Designing a nanobody against a PadR-family protein

How do you cover a surface where aromatic rings, exposed backbone and charges of both signs lie side by side? Each calls for different chemistry, and burying a polar group without a partner has a cost. That is the problem at this site, made of helices, strands and loops on a PadR N-terminal domain-containing transcription regulator from Thermoplasmatales.

Target sequence: MLKPLILRILQGKPMHGYEIMKEISMRTDGLWRPTAGSIYPALSSLDEEGYIERKEMNQGNRIRQVYMITDSGREAMKDVDILSSDWIEGLKKLSRLW

Starting nanobody: QVQLVESGGGLVQAGGSLRLSCAASGFTSDDIIAHWYRQAPGKEREWVAAIEYDSGETHYADSVKGRFTISRDNAKNTVYLQMNSLKPEDTAVYYCNVDEYDPDEGAFVYWGQGTQVTVSA

The predicted pose of the binder on its target:
């Protein structure tokens, strides 16, 4: 459930884990507010599966880090039905576990 | 400037305990998540635990739940990892890691140099 949503978000652009948490909350109008306890294990799992990778980039004296979807991650998403014209509505369908 | 300084690693027998410290200062934002990661020889770095600064919520990998506790002393700017019931499989270099989010500049990551934990049978 959470993993397909993460991949969907990263198809749009690379993001840091903290940014992914805020993006999900914003796009669901607060209906779903994931925590670090759900996001970071999911990111670790996706990375181990080869569906995302970490990229670090220097910005002055600081380091930006983002996750990027891989070609394997994009391929895995071809069969996932959250590509409806209203992805918020698709997210609600994916969360049908109640 | 942000600084992360880890300490508390060492050699311990199985069943023993250690407490790791990460002195973490210099942040300009309140949107911070602190983590511990570990990396055993020949393995990929593994996420271990997280604490969210604003809510105080803590989170753990399944492999350490019930044995490890992440905590924070706000006054000392220090994050701790209390490791109990240690197993040889816990042998690794442990890294303090901080994610900082700034609404104007974006998200940044900081890593400590790591501290070795060795658990003997």
């Amino acid at each position: 459930m959470l993993k397909p949503l993460i991949l969907r978000i990263l198809q749009g652009k690379p993001m840091h884990g903290y940014e992914i948490m805020k993006e999900i909350s914003m796009r669901t109008d607060g209906l779903w507010r994931p925590t670090a306890g759900s996001i970071y294990p999911a990111l670790s799992s996706l990375d181990e599966e080869g569906y995302i990778e970490r990229k670090e980039m220097n910005q002055g004296n600081r380091i930006r880090q983002v996750y990027m979807i891989t070609d394997s991650g994009r391929e895995a998403m071809k069969d996932v039905d959250i590509l409806s014209s209203d992805w918020i509505e698709g997210l609600k369908k994916l969360s049908r576990l109640w | 400037q942000v600084q992360l300084v880890e300490s508390g690693g060492g050699l311990v027998q199985a069943g023993g305990s250690l407490r790791l410290s990460c002195a973490a200062s210099g942040f300009t934002s309140d949107d911070i998540i602190a983590h511990w990661y570990r990396q055993a020889p020949g393995k990929e770095r593994e996420w271990v635990a997280a604490i969210e600064y604003d809510s105080g919520e803590t989170h753990y990998a399944d492999s350490v739940k019930g044995r490890f506790t992440i905590s924070r002393d706000n006054a000392k700017n220090t994050v701790y990892l209390q490791m109990n019931s240690l197993k040889p499989e816990d042998t690794a270099v442990y890294y303090c890691n901080v994610d900082e989010y700034d609404p104007d500049e974006g998200a940044f990551v900081y890593w400590g140099q790591g501290t070795q934990v060795t658990v003997s049978a």

All structures here are computer models, and the effects on binding are calculated from them, not measured. Residues are numbered sequentially along each chain, without an antibody scheme. Each mutant is made from, and compared with, the best design so far, called the parent.

The first mutant combines I33F and E52L. Binder Ile33 in CDR1 lies against target Tyr18, Met21 and Ala36, while Glu52 in CDR2 hydrogen-bonds to the Ala36 backbone. The pair is predicted to weaken binding. No reliable complex emerges; crowding by the ring or loss of the hydrogen bond could be responsible.

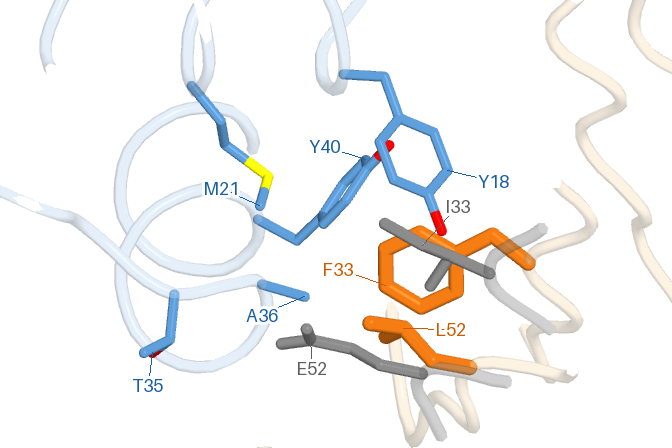
I33F and E52L near target Tyr18, Met21 and Ala36, with old side chains gray, new ones orange and target residues blue. These views use one predicted model apiece and draw its polar contacts as dashes; some don't hold up in repeat predictions, and the text doesn't count them.

Next, E52S shortens that same backbone partner, and F108V alters a CDR3 ring resting on target Gln59, Arg62 and Arg64. Predicted affinity decreases sharply. The binder's placement is uncertain, but both smaller side chains may fall short of their partners.

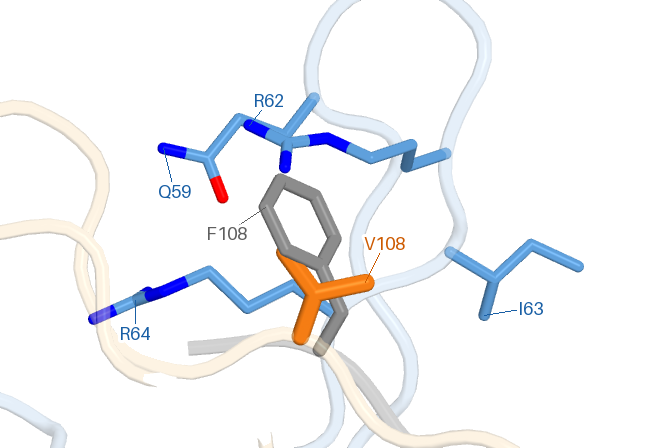
F108V beside target Gln59, Arg62 and Arg64.

Y101H and Y110P replace two CDR3 tyrosines, the first touching target Tyr18, Glu19 and Lys22, the second Arg62. The calculation disfavors this mutant and gives no dependable geometry. Histidine may cover less surface, or proline may distort the loop's base.

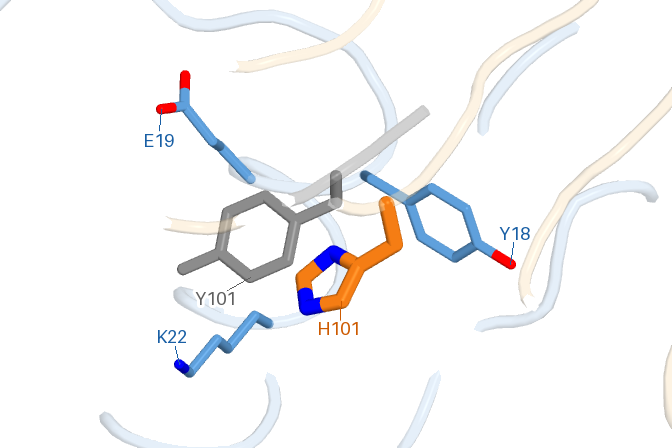
Y101H with target Tyr18, Glu19 and Lys22.

I33L reshapes the contact with target Tyr18, Met21 and Ala36, and accompanies D99Y in CDR3, where Asp99 hydrogen-bonds to target His16 and Tyr40. Together they are predicted to be very harmful. I suspect the exchange of a compact hydrogen-bond acceptor for a bulky ring, but there is no trustworthy structure and neither replacement is tested alone.

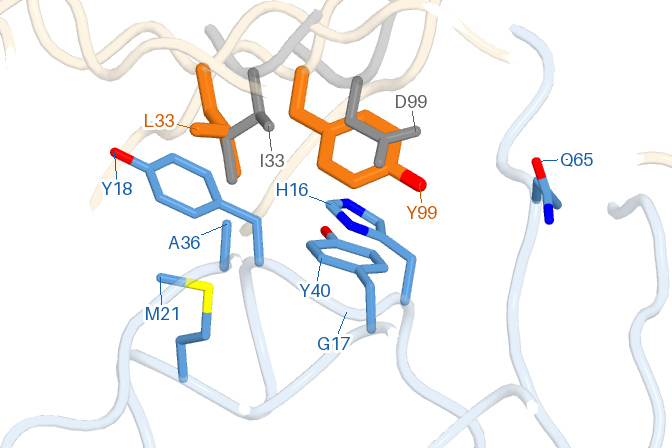
D99Y and I33L among target His16, Tyr18, Met21 and Tyr40.

Y110Q alone replaces the binder ring lying on target Arg62. It is predicted to be harmless but no improvement, so the parent stays. Gln110 makes no consistent contact, suggesting that the ring contributes little.

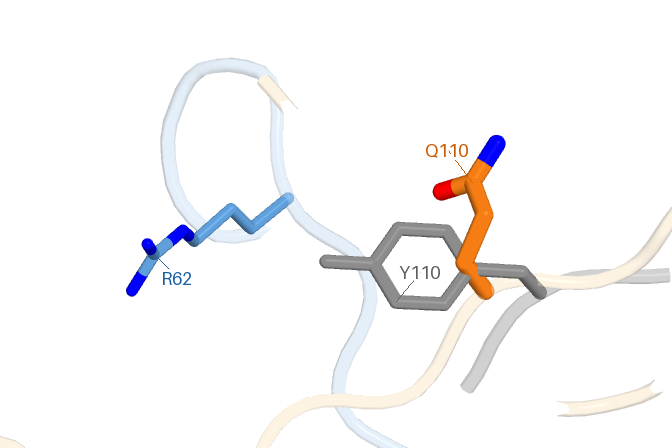
Y110Q next to target Arg62.

H35N changes a CDR1 histidine that sits against target Tyr40. Predicted affinity increases, and this mutant becomes the parent. Asn35 still touches Tyr40. Elsewhere, binder Asp31 gains a hydrogen bond to target Tyr18 and a salt bridge to Lys22, while binder Tyr110 leaves Arg62. The smaller amide may let CDR1 settle more closely onto the target.

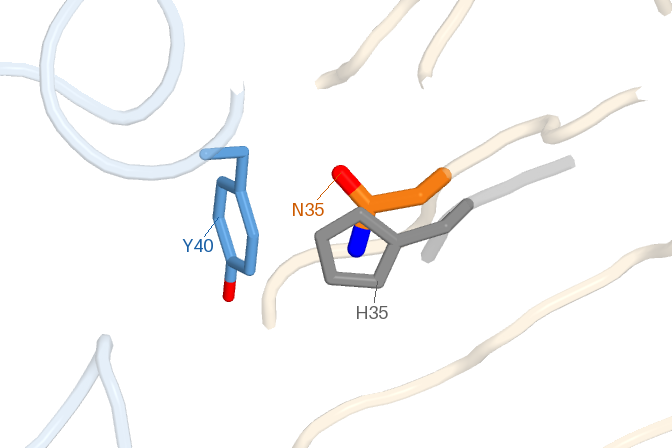
H35N alongside target Tyr40.

D31W replaces the CDR1 aspartate now bonded to target Tyr18 and Lys22. This is predicted to be harmful. The model cannot place the mutant reliably, but tryptophan has no charge to offer the lysine, which is a plausible cause.

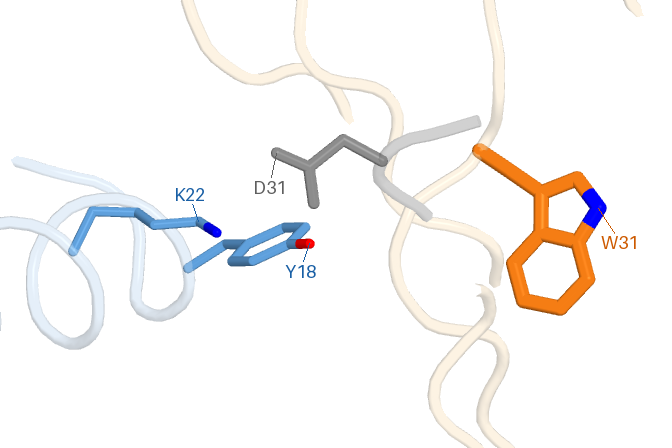
D31W overlaid on the parent's pose, near target Tyr18 and Lys22.

In CDR3, A107L enlarges an alanine that touches target His16 and Glu19 and hydrogen-bonds to Glu19 through its backbone. Binding is predicted to weaken. The new contacts are uncertain; with the main chain so close to the target, there is probably little room for leucine.

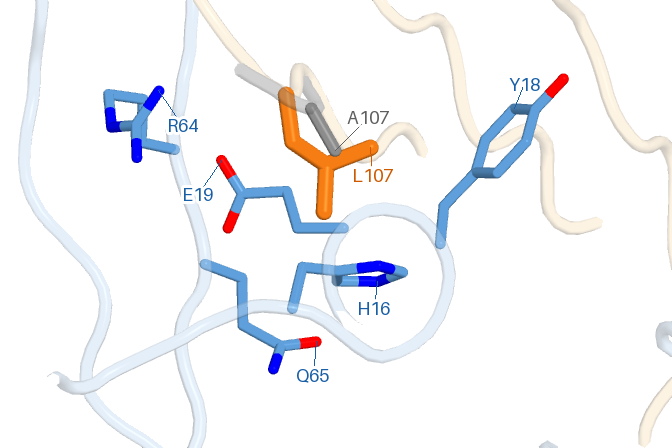
A107L overlaid on the parent's pose, among target His16, Glu19 and Gln65.

D31E lengthens the binder acid that engages target Tyr18 and Lys22. Predicted affinity is essentially unchanged, and the parent is retained. Glu31 keeps the salt bridge without the Tyr18 hydrogen bond, so charge seems to matter more here than length.

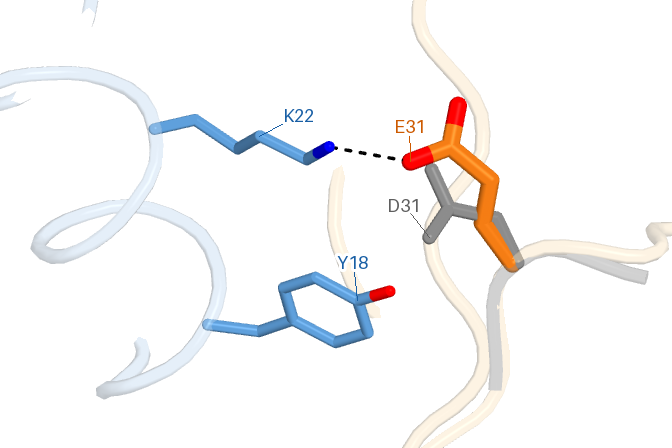
D31E with target Tyr18 and Lys22.

E52I puts a branched hydrocarbon where the CDR2 glutamate bonds to the backbone of target Ala36. The calculation strongly disfavors it and finds no convincing arrangement. Isoleucine's side chain cannot accept a hydrogen bond, so a target backbone NH may be left unpaired.

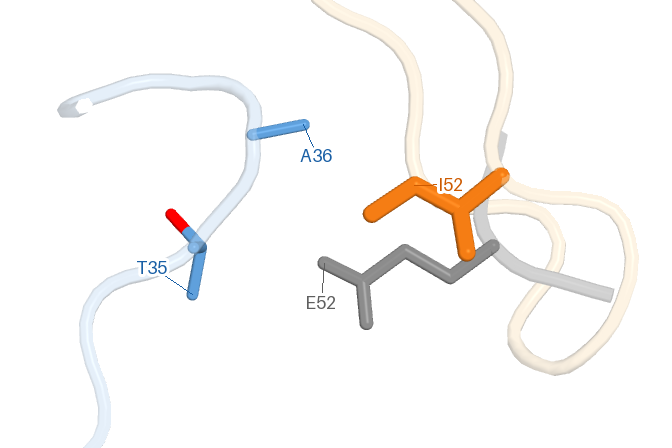
E52I near target Thr35 and Ala36.

G106A adds a methyl group to a CDR3 glycine that only grazes target Glu19 and Arg64. Predicted affinity decreases. Ala106 does rest on Arg64, but binder Glu105 loses its backbone hydrogen bond to that arginine, and binder Asp31 its bond to Tyr18. Glycine may allow a loop shape that alanine strains.

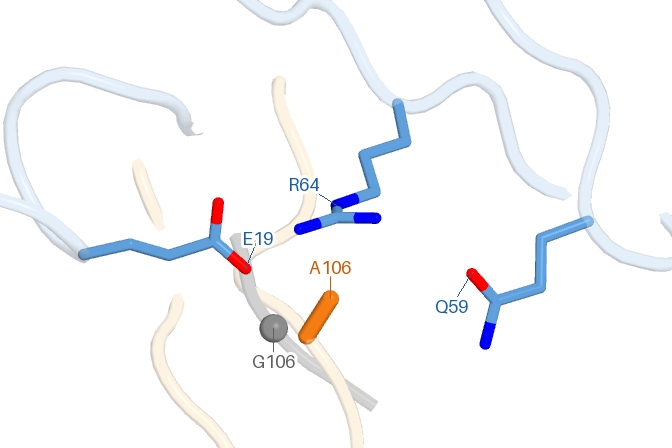
G106A beside target Glu19, Gln59 and Arg64.

E52N swaps the glutamate at target Ala36 for a shorter, neutral amide. The replacement is predicted to weaken binding. Asn52 finds no stable partner, the same Asp31 and Glu105 hydrogen bonds disappear, and framework Glu44 approaches the like-charged target Asp47. Polarity alone appears insufficient without glutamate's reach or charge.

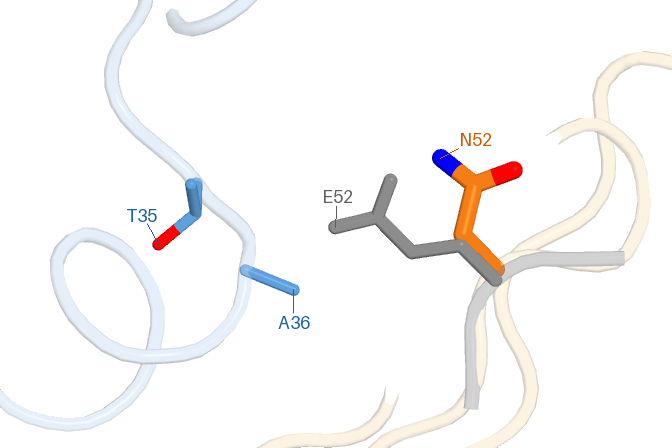
E52N next to target Thr35 and Ala36.

F108R exchanges the CDR3 ring on target Gln59, Arg62 and Arg64 for a cation. It is disfavored by the calculation. No clear binding mode results, though repulsion from the two target arginines is a reasonable guess.

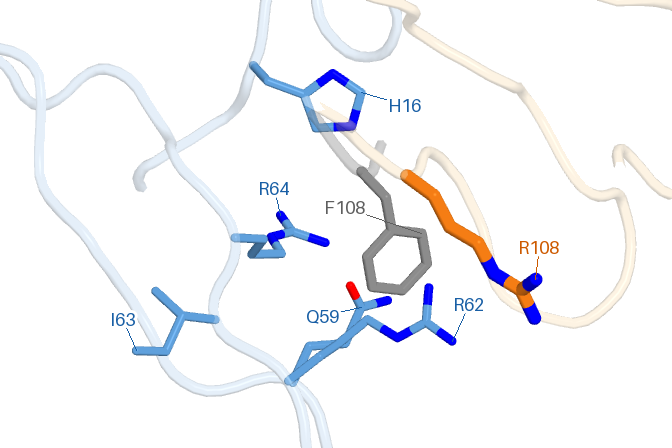
F108R among target Gln59, Arg62 and Arg64.

D31E returns together with A107G, changing the binder's contacts with target Tyr18 and Lys22 and with His16 and Glu19, respectively. The combination is predicted to be helpful, and both replacements are carried forward. Glu31 touches Tyr18 and keeps the salt bridge, while Gly107 bonds backbone to backbone with target Gln65. Binder Asp54 gains a hydrogen bond to Tyr18, and binder Phe108 gains a backbone bond to His16 and contact with target Ile63, although Asp99 loses its His16 bond. Since D31E alone is neutral, glycine is the likelier contributor, perhaps by letting the loop lie closer.

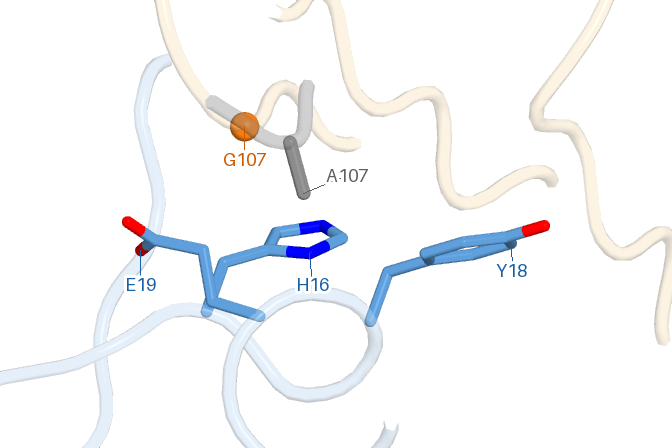
A107G with target His16, Tyr18 and Glu19.

V109T alters a CDR3 valine that touches target Ile63 and Gln65 and pairs its backbone with that of Ile63. It is predicted to strengthen binding and joins the parent. Thr109 keeps the backbone pairing and the Gln65 contact, and adds a hydrogen bond to target His16. Binder Asp99 regains its His16 bond, and the Gly107 backbone bonds to target Glu19 and Arg64. In exchange, binder Glu31 and Asp54 lose their Tyr18 contacts, and Glu105 its bond to Arg64. Threonine probably suits this spot by keeping valine's shape while offering the histidine a hydroxyl.

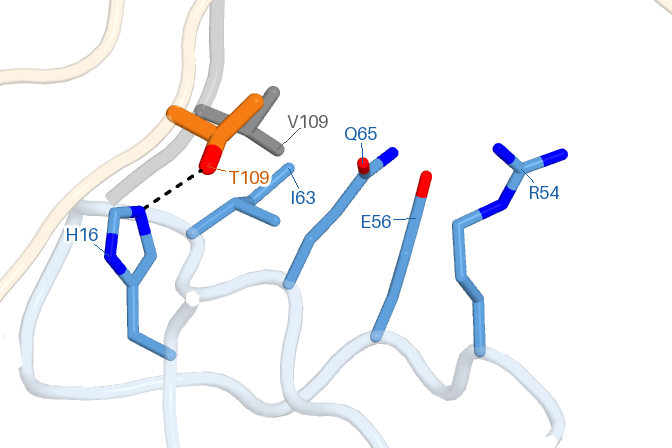
V109T near target His16, Ile63 and Gln65.

In CDR1, E31D shortens the partner of target Lys22, and I32D charges a residue that just brushes target Tyr18. Predicted affinity goes down. Asp31 keeps the salt bridge and hydrogen-bonds to Tyr18, Asp32 stays peripheral, and binder Asp99 loses its His16 bond. These contacts do not clearly explain the result; Ile32 might help support the loop.

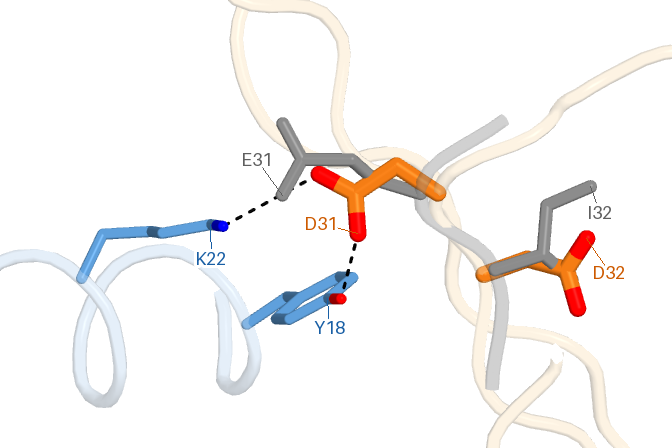
E31D and I32D beside target Tyr18 and Lys22.

A50Q extends a CDR2 alanine that scarcely reaches target Ala36. Binding is predicted to weaken greatly. Gln50 contacts Ala36 and hydrogen-bonds to the backbone of target Gly37, but binder Asn35 loses its packing against Tyr40, and framework Trp47 comes off both target Tyr40 and Pro41. The longer side chain seems to wedge the neighboring surfaces apart.

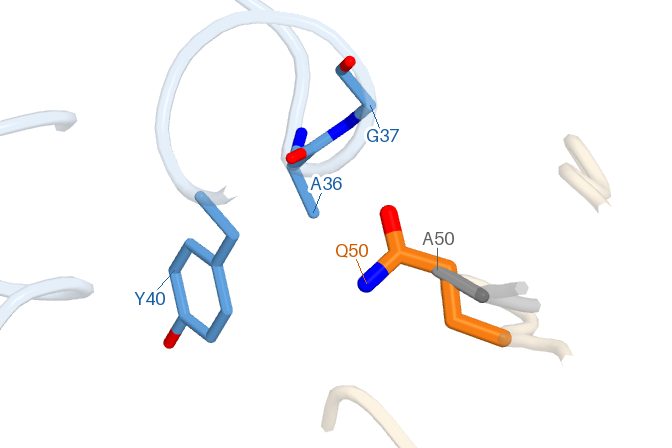
A50Q with target Ala36, Gly37 and Tyr40.

E100L removes a CDR3 acid that forms a salt bridge with target Arg62. The calculation is indifferent, and the parent keeps its glutamate. Leu100 makes only glancing contact with target His16, Tyr18 and Arg62. The bridge may be dispensable because binder Glu105 also pairs with that arginine.

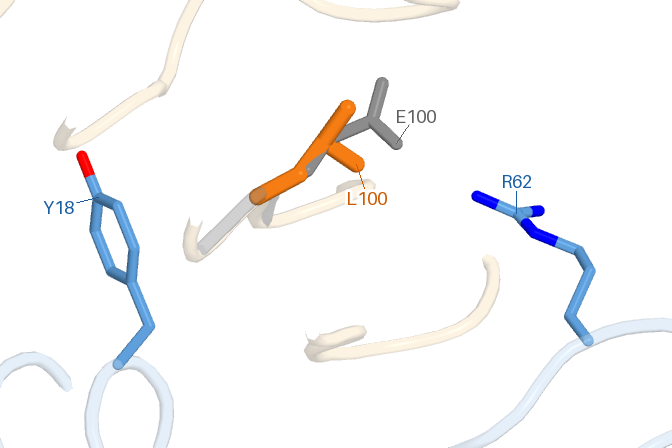
E100L near target Tyr18 and Arg62.

The best design carries D31E, H35N, A107G and V109T. The calculation favors it by a wide margin over the start, with moderate confidence in the modelled interface.

Final nanobody: QVQLVESGGGLVQAGGSLRLSCAASGFTSDEIIANWYRQAPGKEREWVAAIEYDSGETHYADSVKGRFTISRDNAKNTVYLQMNSLKPEDTAVYYCNVDEYDPDEGGFTYWGQGTQVTVSA

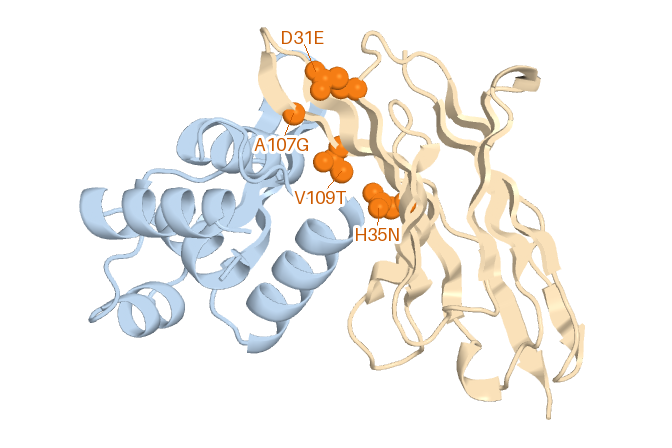
The final complex, with the target pale blue, the binder pale orange and side chains that differ from the start as orange spheres.

Around target Ala36, Tyr40 and Pro41, the predictions favor a close fit: binder Ile33 and Trp47 for packing, a compact Asn35 against Tyr40, a small residue at 50, and Glu52 reaching the Ala36 backbone. Either acid at binder position 31 serves target Lys22.

In CDR3, the favored design uses Asp99 and Thr109 to hydrogen-bond to target His16, Tyr101 to cover Tyr18, Glu19 and Lys22, and Phe108 to lie across Arg62 and Arg64. Glycines at 106 and 107 appear to let the loop's backbone make bonds of its own, whereas positions 100 and 110 tolerate some change. The predictions argue against added bulk at binder positions 50, 106 and 107, tryptophan at 31, a short or nonpolar residue at 52, and arginine at 108.